Designing a nanobody against an archaeal DsrE family protein

Charged and polar groups are well satisfied by water, so a binder must repay the cost of burying them with well-placed hydrogen bonds and close packing. That is the problem posed by this site on an archaeal DsrE family protein, where helices, loops and strands present acidic and basic side chains together. All structures and outcomes here are computed, so any change in binding is a prediction rather than a measurement.

Target sequence: MLMASRVLVIVATGDREKALAGLMYAKNASKYGWVEDVKLILFGPSERLAAEDEEVGGRVRELSHLHPYACKAVSDRYETSERLRELGVEVEYVGSIVSRFIKEGYTPLVW

Starting nanobody (VHH): QVQLVESGGGPVEAGGSLRLSCAASGRTSDIYAMAWFRQAPGKEREFLSVLFWSSGYTSIADSVKGRFTMSRDPAKITVYLQMNGLKPEDTAVYYCAANTNPRGSRYNREKYYDDWGQGTQVTVSS

This is the structural model for those sequences.
């Protein structure tokens, strides 16, 4: 019996190098098929990093196929919503989205 | 639903170039990604390229990287496939596809796409 392995990568850190590591994991896990599916959420200070740091933002743009989300409450506070949408990030209230992924069997990994 | 119409196919000599177009109409605000596939006789559809609409990010299949490029015209809700250095092996029906209800992440799979065009024939002579 094989269980589907699904990962929800949550990048919440304000530390640039930690954010890049989480994004690298999301990219490689998806690219090489290490798991059946990968989803991405930016939450907290990492939303500002993605909007303002060109390398972090570029890595997020490359992950459009993971249907990335960012938390609207946070992005409104940082005034980053429009820039995040330009990177392919859906800006929504993410609490229910995180809960839905967990119910669908996604294992959350937080960076 | 999105309606997709491909154009620009036809005969071309080996080494030549073609640009395919795919115009989208209908509920185009729902478009998350658009893609090109091709199908040679007796073969399964082969993924060539995808463009994610919001970010403009593109990915090209390794088999055609360096020869094919994908681009868009947002005002016309149209994507293009520029095909250079064409070979007889490129002979196929070329299909445009759209994802309007994102689920999963495997954009190189046919099931990722909700709407498909009728296809346009490309024939590369030697």
């Amino acid at each position: 019996m094989l269980m589907a392995s699904r990962v929800l990568v949550i990048v919440a850190t304000g530390d640039r190098e930690k954010a890049l590591a989480g994004l690298m994991y999301a990219k490689n896990a998806s690219k090489y098929g290490w798991v059946e599916d990968v989803k991405l959420i930016l939450f907290g200070p990492s939303e500002r990093l993605a909007a303002e740091d060109e390398e972090v933002g570029g890595r997020v743009r490359e992950l459009s196929h993971l249907h990335p989300y960012a938390c609207k409450a946070v992005s409104d506070r940082y005034e980053t919503s429009e820039r995040l949408r330009e990177l392919g990030v859906e800006v929504e209230y993410v609490g229910s989205i995180v809960s839905r992924f967990i119910k669908e069997g996604y294992t959350p990994l937080v960076w | 639903q999105v309606q997709l119409v491909e154009s620009g196919g036809g005969p071309v000599e080996a080494g030549g170039s073609l640009r395919l177009s795919c115009a989208a109409s209908g509920r185009t605000s729902d478009i998350y990604a658009m893609a090109w596939f091709r199908q040679a006789p007796g073969k399964e559809r082969e993924f060539l390229s995808v463009l994610f609409w919001s970010s403009g990010y593109t990915s090209i299949a390794d088999s055609v990287k360096g020869r094919f490029t994908m681009s868009r015209d947002p005002a016309k809700i149209t994507v293009y496939l520029q095909m250079n250095g064409l070979k007889p092996e490129d002979t196929a029906v070329y299909y445009c596809a759209a994802n309007t209800n994102p689920r999963g992440s495997r954009y190189n799979r046919e099931k990722y796409y909700d709407d498909w065009g009728q296809g346009t024939q490309v024939t590369v002579s030697s």

Numbering runs sequentially along each chain, without an antibody scheme. Mutations are always in the nanobody, and each design is compared with the parent sequence, the best found so far. The starting nanobody has no reliably modelled position on the target.

1. What does S105P do in CDR3, where the serine has no defined contacts?

Result: It ranks worse and is dropped. The binding mode remains uncertain, so no contact explains the difference.

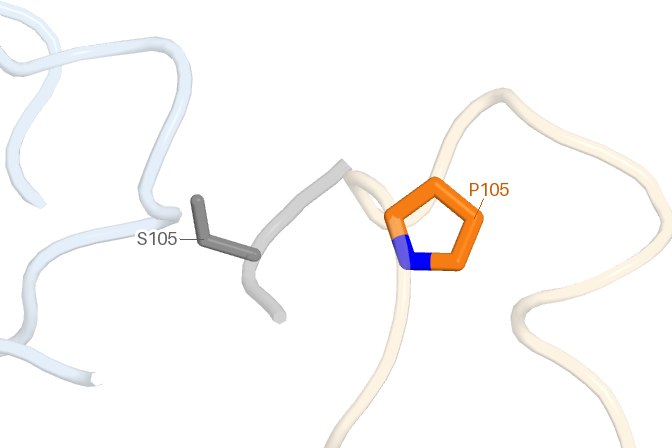
S105P in an overlay with no target residue close enough to draw; close-ups show the old side chain in gray, the new one in orange and target residues in blue. Here and below, any dashes link polar atoms that lie close in one sampled model; the description keeps to bonds found in a majority of the models.

2. How does Y107W fare, enlarging a CDR3 aromatic ring with no known partner?

Result: The calculation disfavors it, and the tyrosine stays. Neither version docks reliably, leaving the cause unknown.

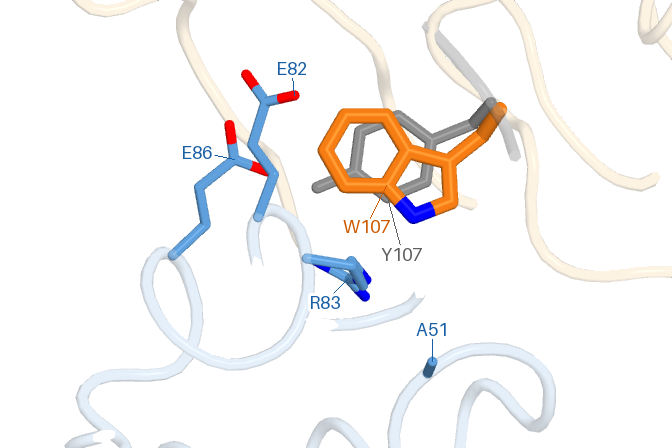
Y107W in an overlay, with target A51, E82, R83 and E86.

3. What follows from S54R, at a CDR2 serine with no established contacts?

Result: It is predicted to improve binding and becomes the parent sequence. A defined pose emerges, with R54 grazing target R85, E86, G88, V89 and E90. A long cationic side chain may suit the glutamates there, though the contacts are light.

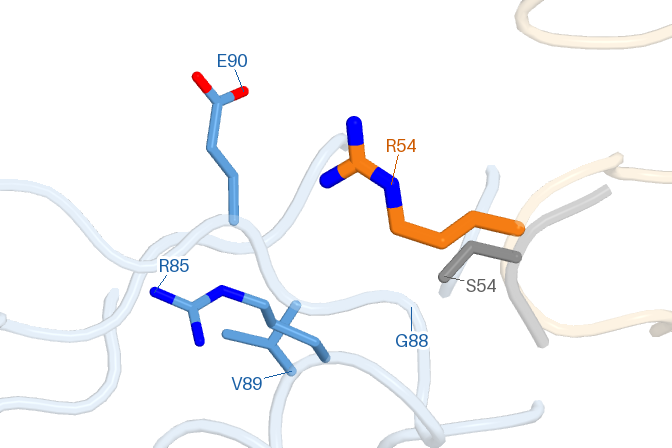
S54R, with target R85, G88, V89 and E90.

4. What about Y32F/R103Y? Binder Y32, in CDR1, hydrogen-bonds to the backbone of target S64 and packs against H67, while R103, in CDR3, has no lasting contact.

Result: The pair ranks better and is carried forward. F32 keeps the H67 packing without the hydrogen bond, Y103 finds no steady partner, and binder R54 gains a salt bridge to target E90. Neither mutation can be credited alone.

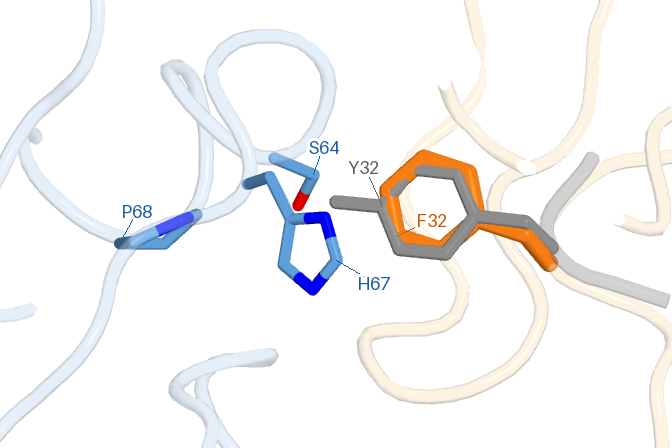
Y32F, with target S64, H67 and P68.

5. Does R106K matter, given that this CDR3 arginine hydrogen-bonds to the backbone of target V35 and E36?

Result: Predicted binding is essentially unchanged, and the parent sequence stands. K106 only brushes E36, suggesting that the arginine's hydrogen bonds contribute little overall.

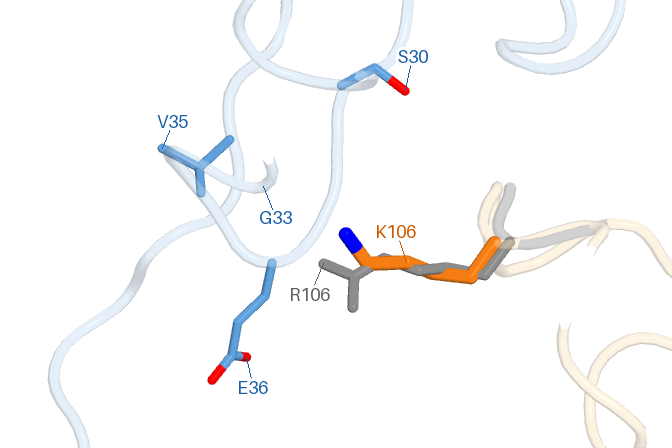
R106K, with target S30, G33, V35 and E36.

6. What happens with S105T, now that the serine hydrogen-bonds to target D37 and rests against H65?

Result: The mutation is predicted to stabilize the complex and is kept. T105 hydrogen-bonds to the backbone of target S30 and packs against S30 and D37. Binder Y103 gains packing and a hydrogen bond with target R6, and F32 reaches target H65, although G104 loses its backbone bond to target K39. The added methyl group plausibly seats the loop better while preserving a hydroxyl.

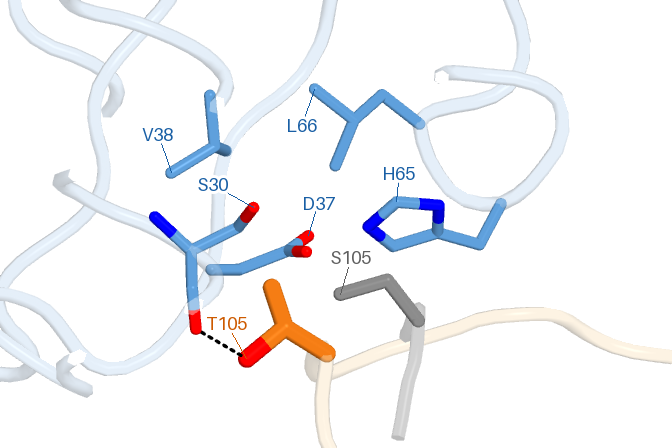
S105T, with target S30, D37, V38 and H65.

7. What is the effect of R106G, where the arginine now only skims target G33?

Result: This design is superior by the score and becomes the parent sequence. The pose shifts and G106 bonds backbone to backbone with target S30. Binder T105 gains hydrogen bonds to the backbone of target V35 and E36, and Y107 packs against target S30. Binder F32, F52 and R54 lose packing with target H67, S64 and G88, respectively. Glycine's small size and flexibility probably let the main chains approach, which neither arginine nor lysine would favor.

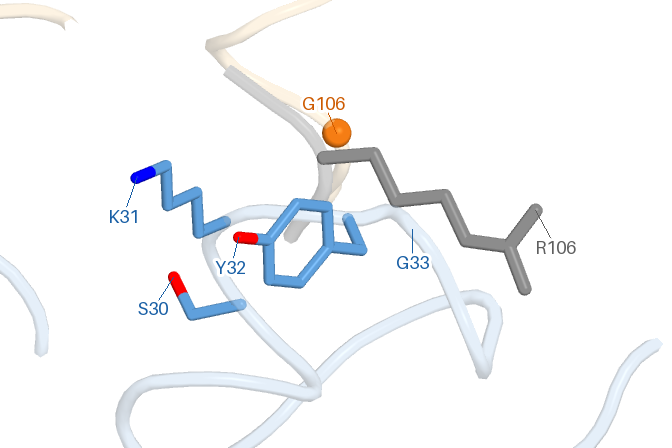
R106G in an overlay, with target S30, K31, Y32 and G33.

8. How does D114N fare, neutralizing a CDR3 aspartate with no persistent target contact?

Result: It ranks about level and is not adopted. N114 also lacks a steady partner, so this charge seems unimportant to the interface.

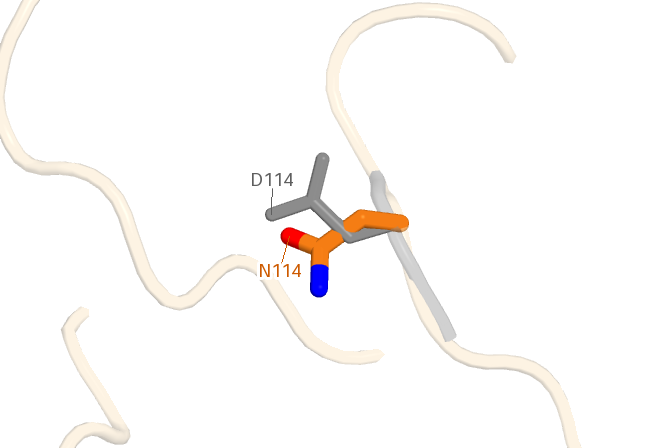
D114N, with no target residue close enough to draw.

9. What does F52Y do, adding a hydroxyl to the CDR2 ring that packs against target H65?

Result: It is predicted to impair binding severely and is discarded. The model no longer places the nanobody reliably. The hydroxyl may crowd the site or be buried without a partner.

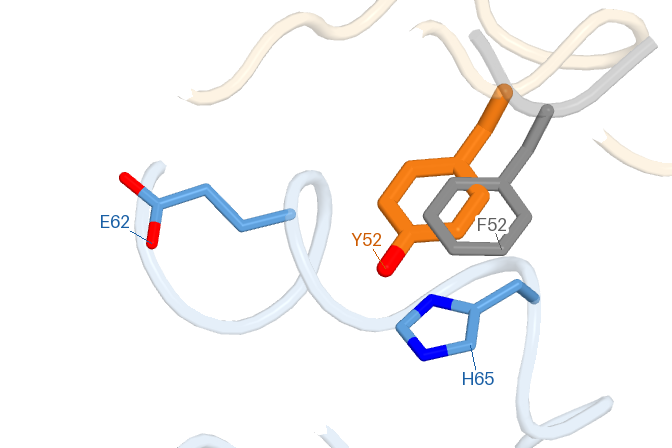
F52Y, with target E62 and H65.

10. What comes of P102N, at a CDR3 proline that lightly touches target D37?

Result: The design ranks far worse, so the proline stays. N102 has no lasting contact. Losing so light a touch hardly explains the drop; proline may instead hold the loop in shape.

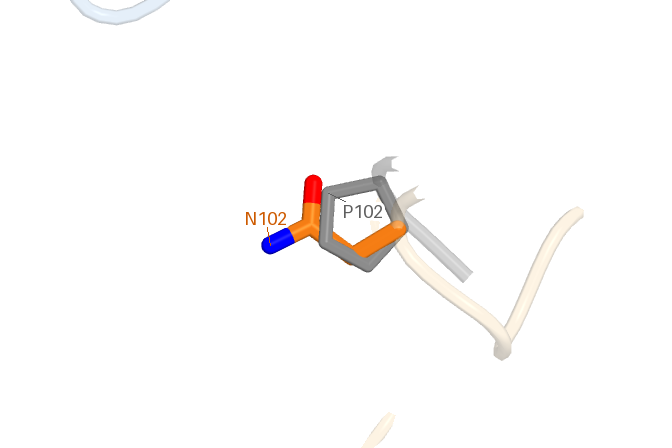
P102N, with no target residue close enough to draw.

11. What about S55M, at a CDR2 serine that just grazes target S64?

Result: The calculation favors it, making it the new parent sequence. M55 packs against target S64 and G88, while binder R54 gains packing with target H67 and a hydrogen bond to the G88 backbone. The longer, nonpolar side chain likely fills space that serine leaves open.

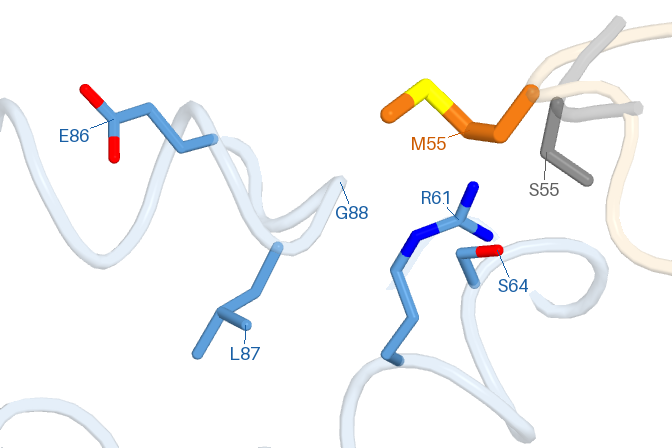
S55M, with target R61, S64, E86 and G88.

12. How does Y107H compare, given that the tyrosine packs against target S30 and K31 and bonds backbone to backbone with K31?

Result: It is inferior by the score and is set aside. H107 keeps the K31 contacts but loses the S30 packing. The smaller, more polar ring probably covers this helix less well.

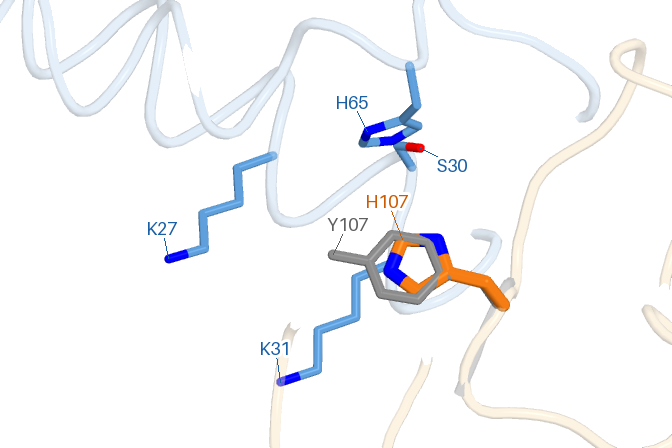
Y107H, with target K27, S30, K31 and H65.

13. What does N108H change? This CDR3 asparagine packs against target K31 and Y32 and shares a main-chain hydrogen bond with K31.

Result: It is predicted to destabilize the complex, and N108 remains. H108 keeps those contacts and adds a hydrogen bond to the K31 backbone, so the contacts do not explain the decline.

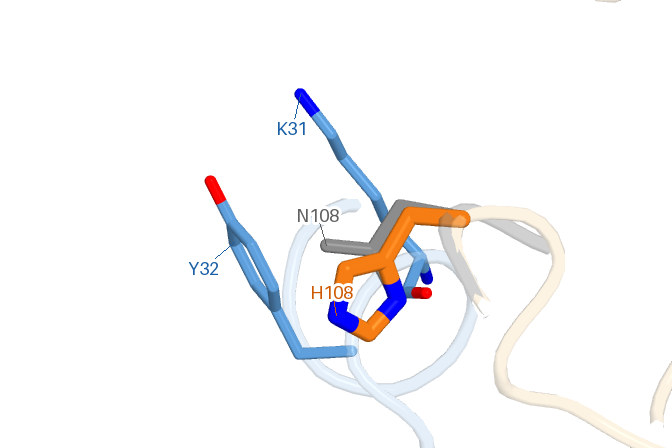
N108H, with target K31 and Y32.

14. What happens when F52M puts a flexible chain in place of the ring lying against target H65?

Result: The design ranks worse and is not kept. M52 still packs against H65, and binder R54 regains packing with target G88. A flat, nonpolar ring may simply match the histidine better.

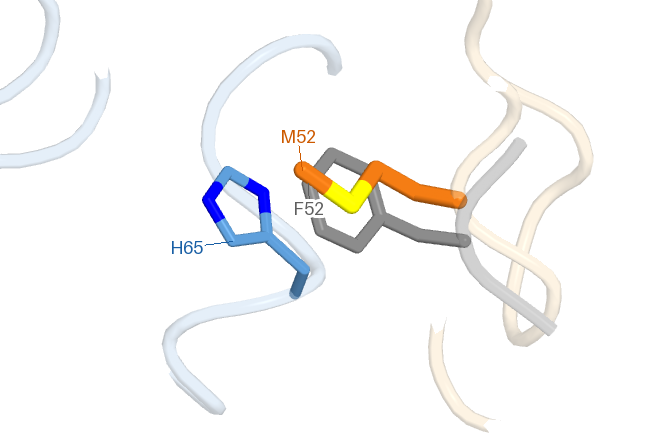
F52M, with target H65.

15. What is the effect of F52R/Y57F in CDR2, where F52 rests on target H65 and Y57 on target E62?

Result: The calculation strongly disfavors the pair, and both are dropped. No dependable pose remains. A charge at position 52 could be costly, in keeping with the other substitutions there, but the two effects cannot be separated.

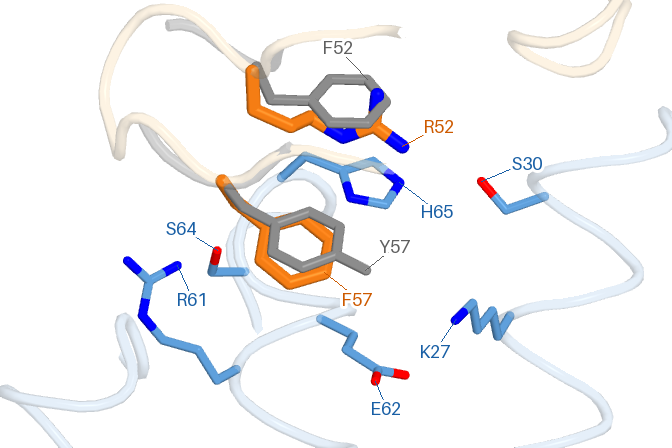
F52R/Y57F in an overlay, with target R61, E62, S64 and H65.

16. How does Y103H fare, now that the tyrosine hydrogen-bonds to target R6 and E36 and packs against both and D37?

Result: It is predicted to impair binding, so Y103 is retained. H103 only brushes target D37 and K39, and binder G104 and T105 lose backbone bonds to target D37 and E36, respectively. Histidine is probably too short to bridge R6 and E36, which may loosen the adjoining loop.

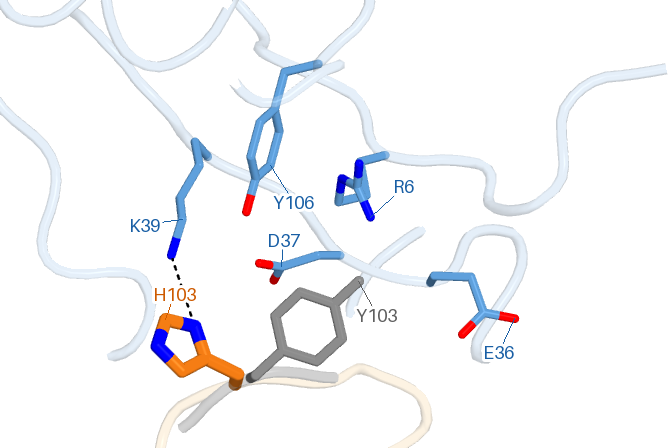
Y103H, with target R6, E36, D37 and K39.

17. What follows from T105K? The threonine packs against target S30 and D37 and hydrogen-bonds to the backbone of V35 and E36.

Result: The design is far inferior by the score and is discarded. Its placement becomes uncertain. Despite the nearby acids, this position seems to call for a compact hydroxyl-bearing residue rather than a long cation.

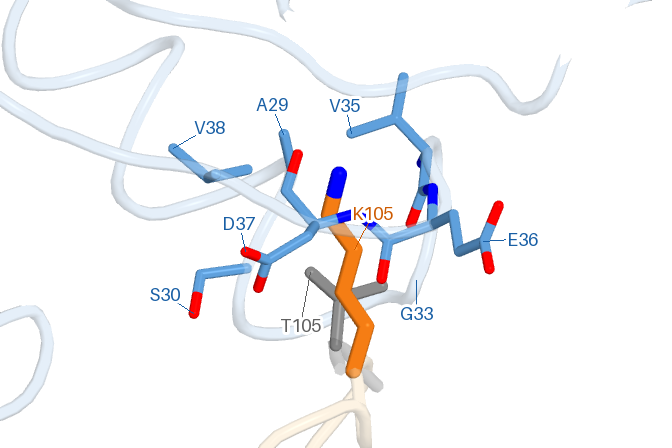
T105K in an overlay, with target S30, V35, E36 and D37.

18. What does Y107E do, placing an acid where the tyrosine lies against target S30 and K31?

Result: It is predicted to destabilize the complex greatly, and the parent sequence stands. The model settles on no clear pose. Any attraction to K31 apparently fails to replace the ring's packing.

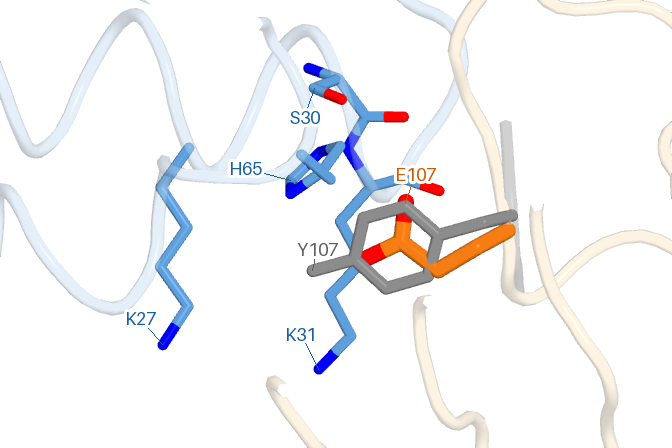
Y107E in an overlay, with target K27, S30, K31 and H65.

The best overall is design 11, which carries Y32F/S54R/S55M/R103Y/S105T/R106G. It ranks far better than the start and has a confidently predicted interface.

Final nanobody: QVQLVESGGGPVEAGGSLRLSCAASGRTSDIFAMAWFRQAPGKEREFLSVLFWRMGYTSIADSVKGRFTMSRDPAKITVYLQMNGLKPEDTAVYYCAANTNPYGTGYNREKYYDDWGQGTQVTVSS

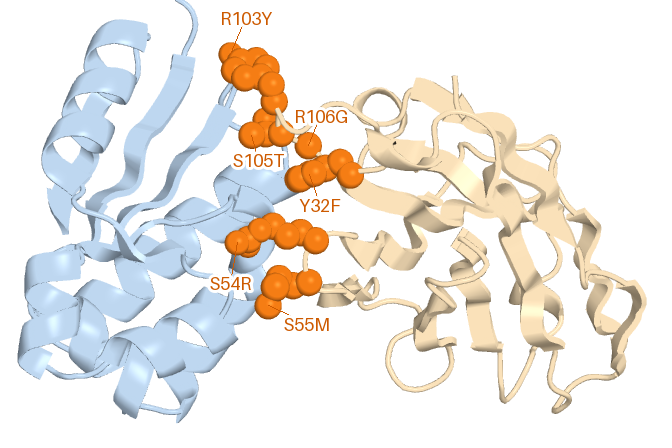
The final complex, with the target in pale blue, the binder in pale orange and side chains that differ from the start as orange spheres.

The predictions favor a CDR3 whose main chain, from G104 to N108, hydrogen-bonds along target S30, K31, E36 and D37. That fit is best served by a compact threonine at binder position 105, glycine at 106 and asparagine at 108, with P102 perhaps bracing the loop. Tyrosines flank it: Y103 bridges target R6 and E36, and Y107 covers target S30 and K31.

At the second patch, the predictions favor nonpolar rings at binder positions 32 and 52 against target H65, though F32 was never tested alone. R54 reaches the backbone of target S64 and G88, M55 packs against the same residues, and Y57 rests on target E62.

The changes to avoid are replacing P102 or F52, putting histidine at 103, 107 or 108, and introducing lysine at 105 or glutamate at 107. On this charged surface, shape and backbone hydrogen bonding appear to matter more for predicted binding than simply offering an opposite charge.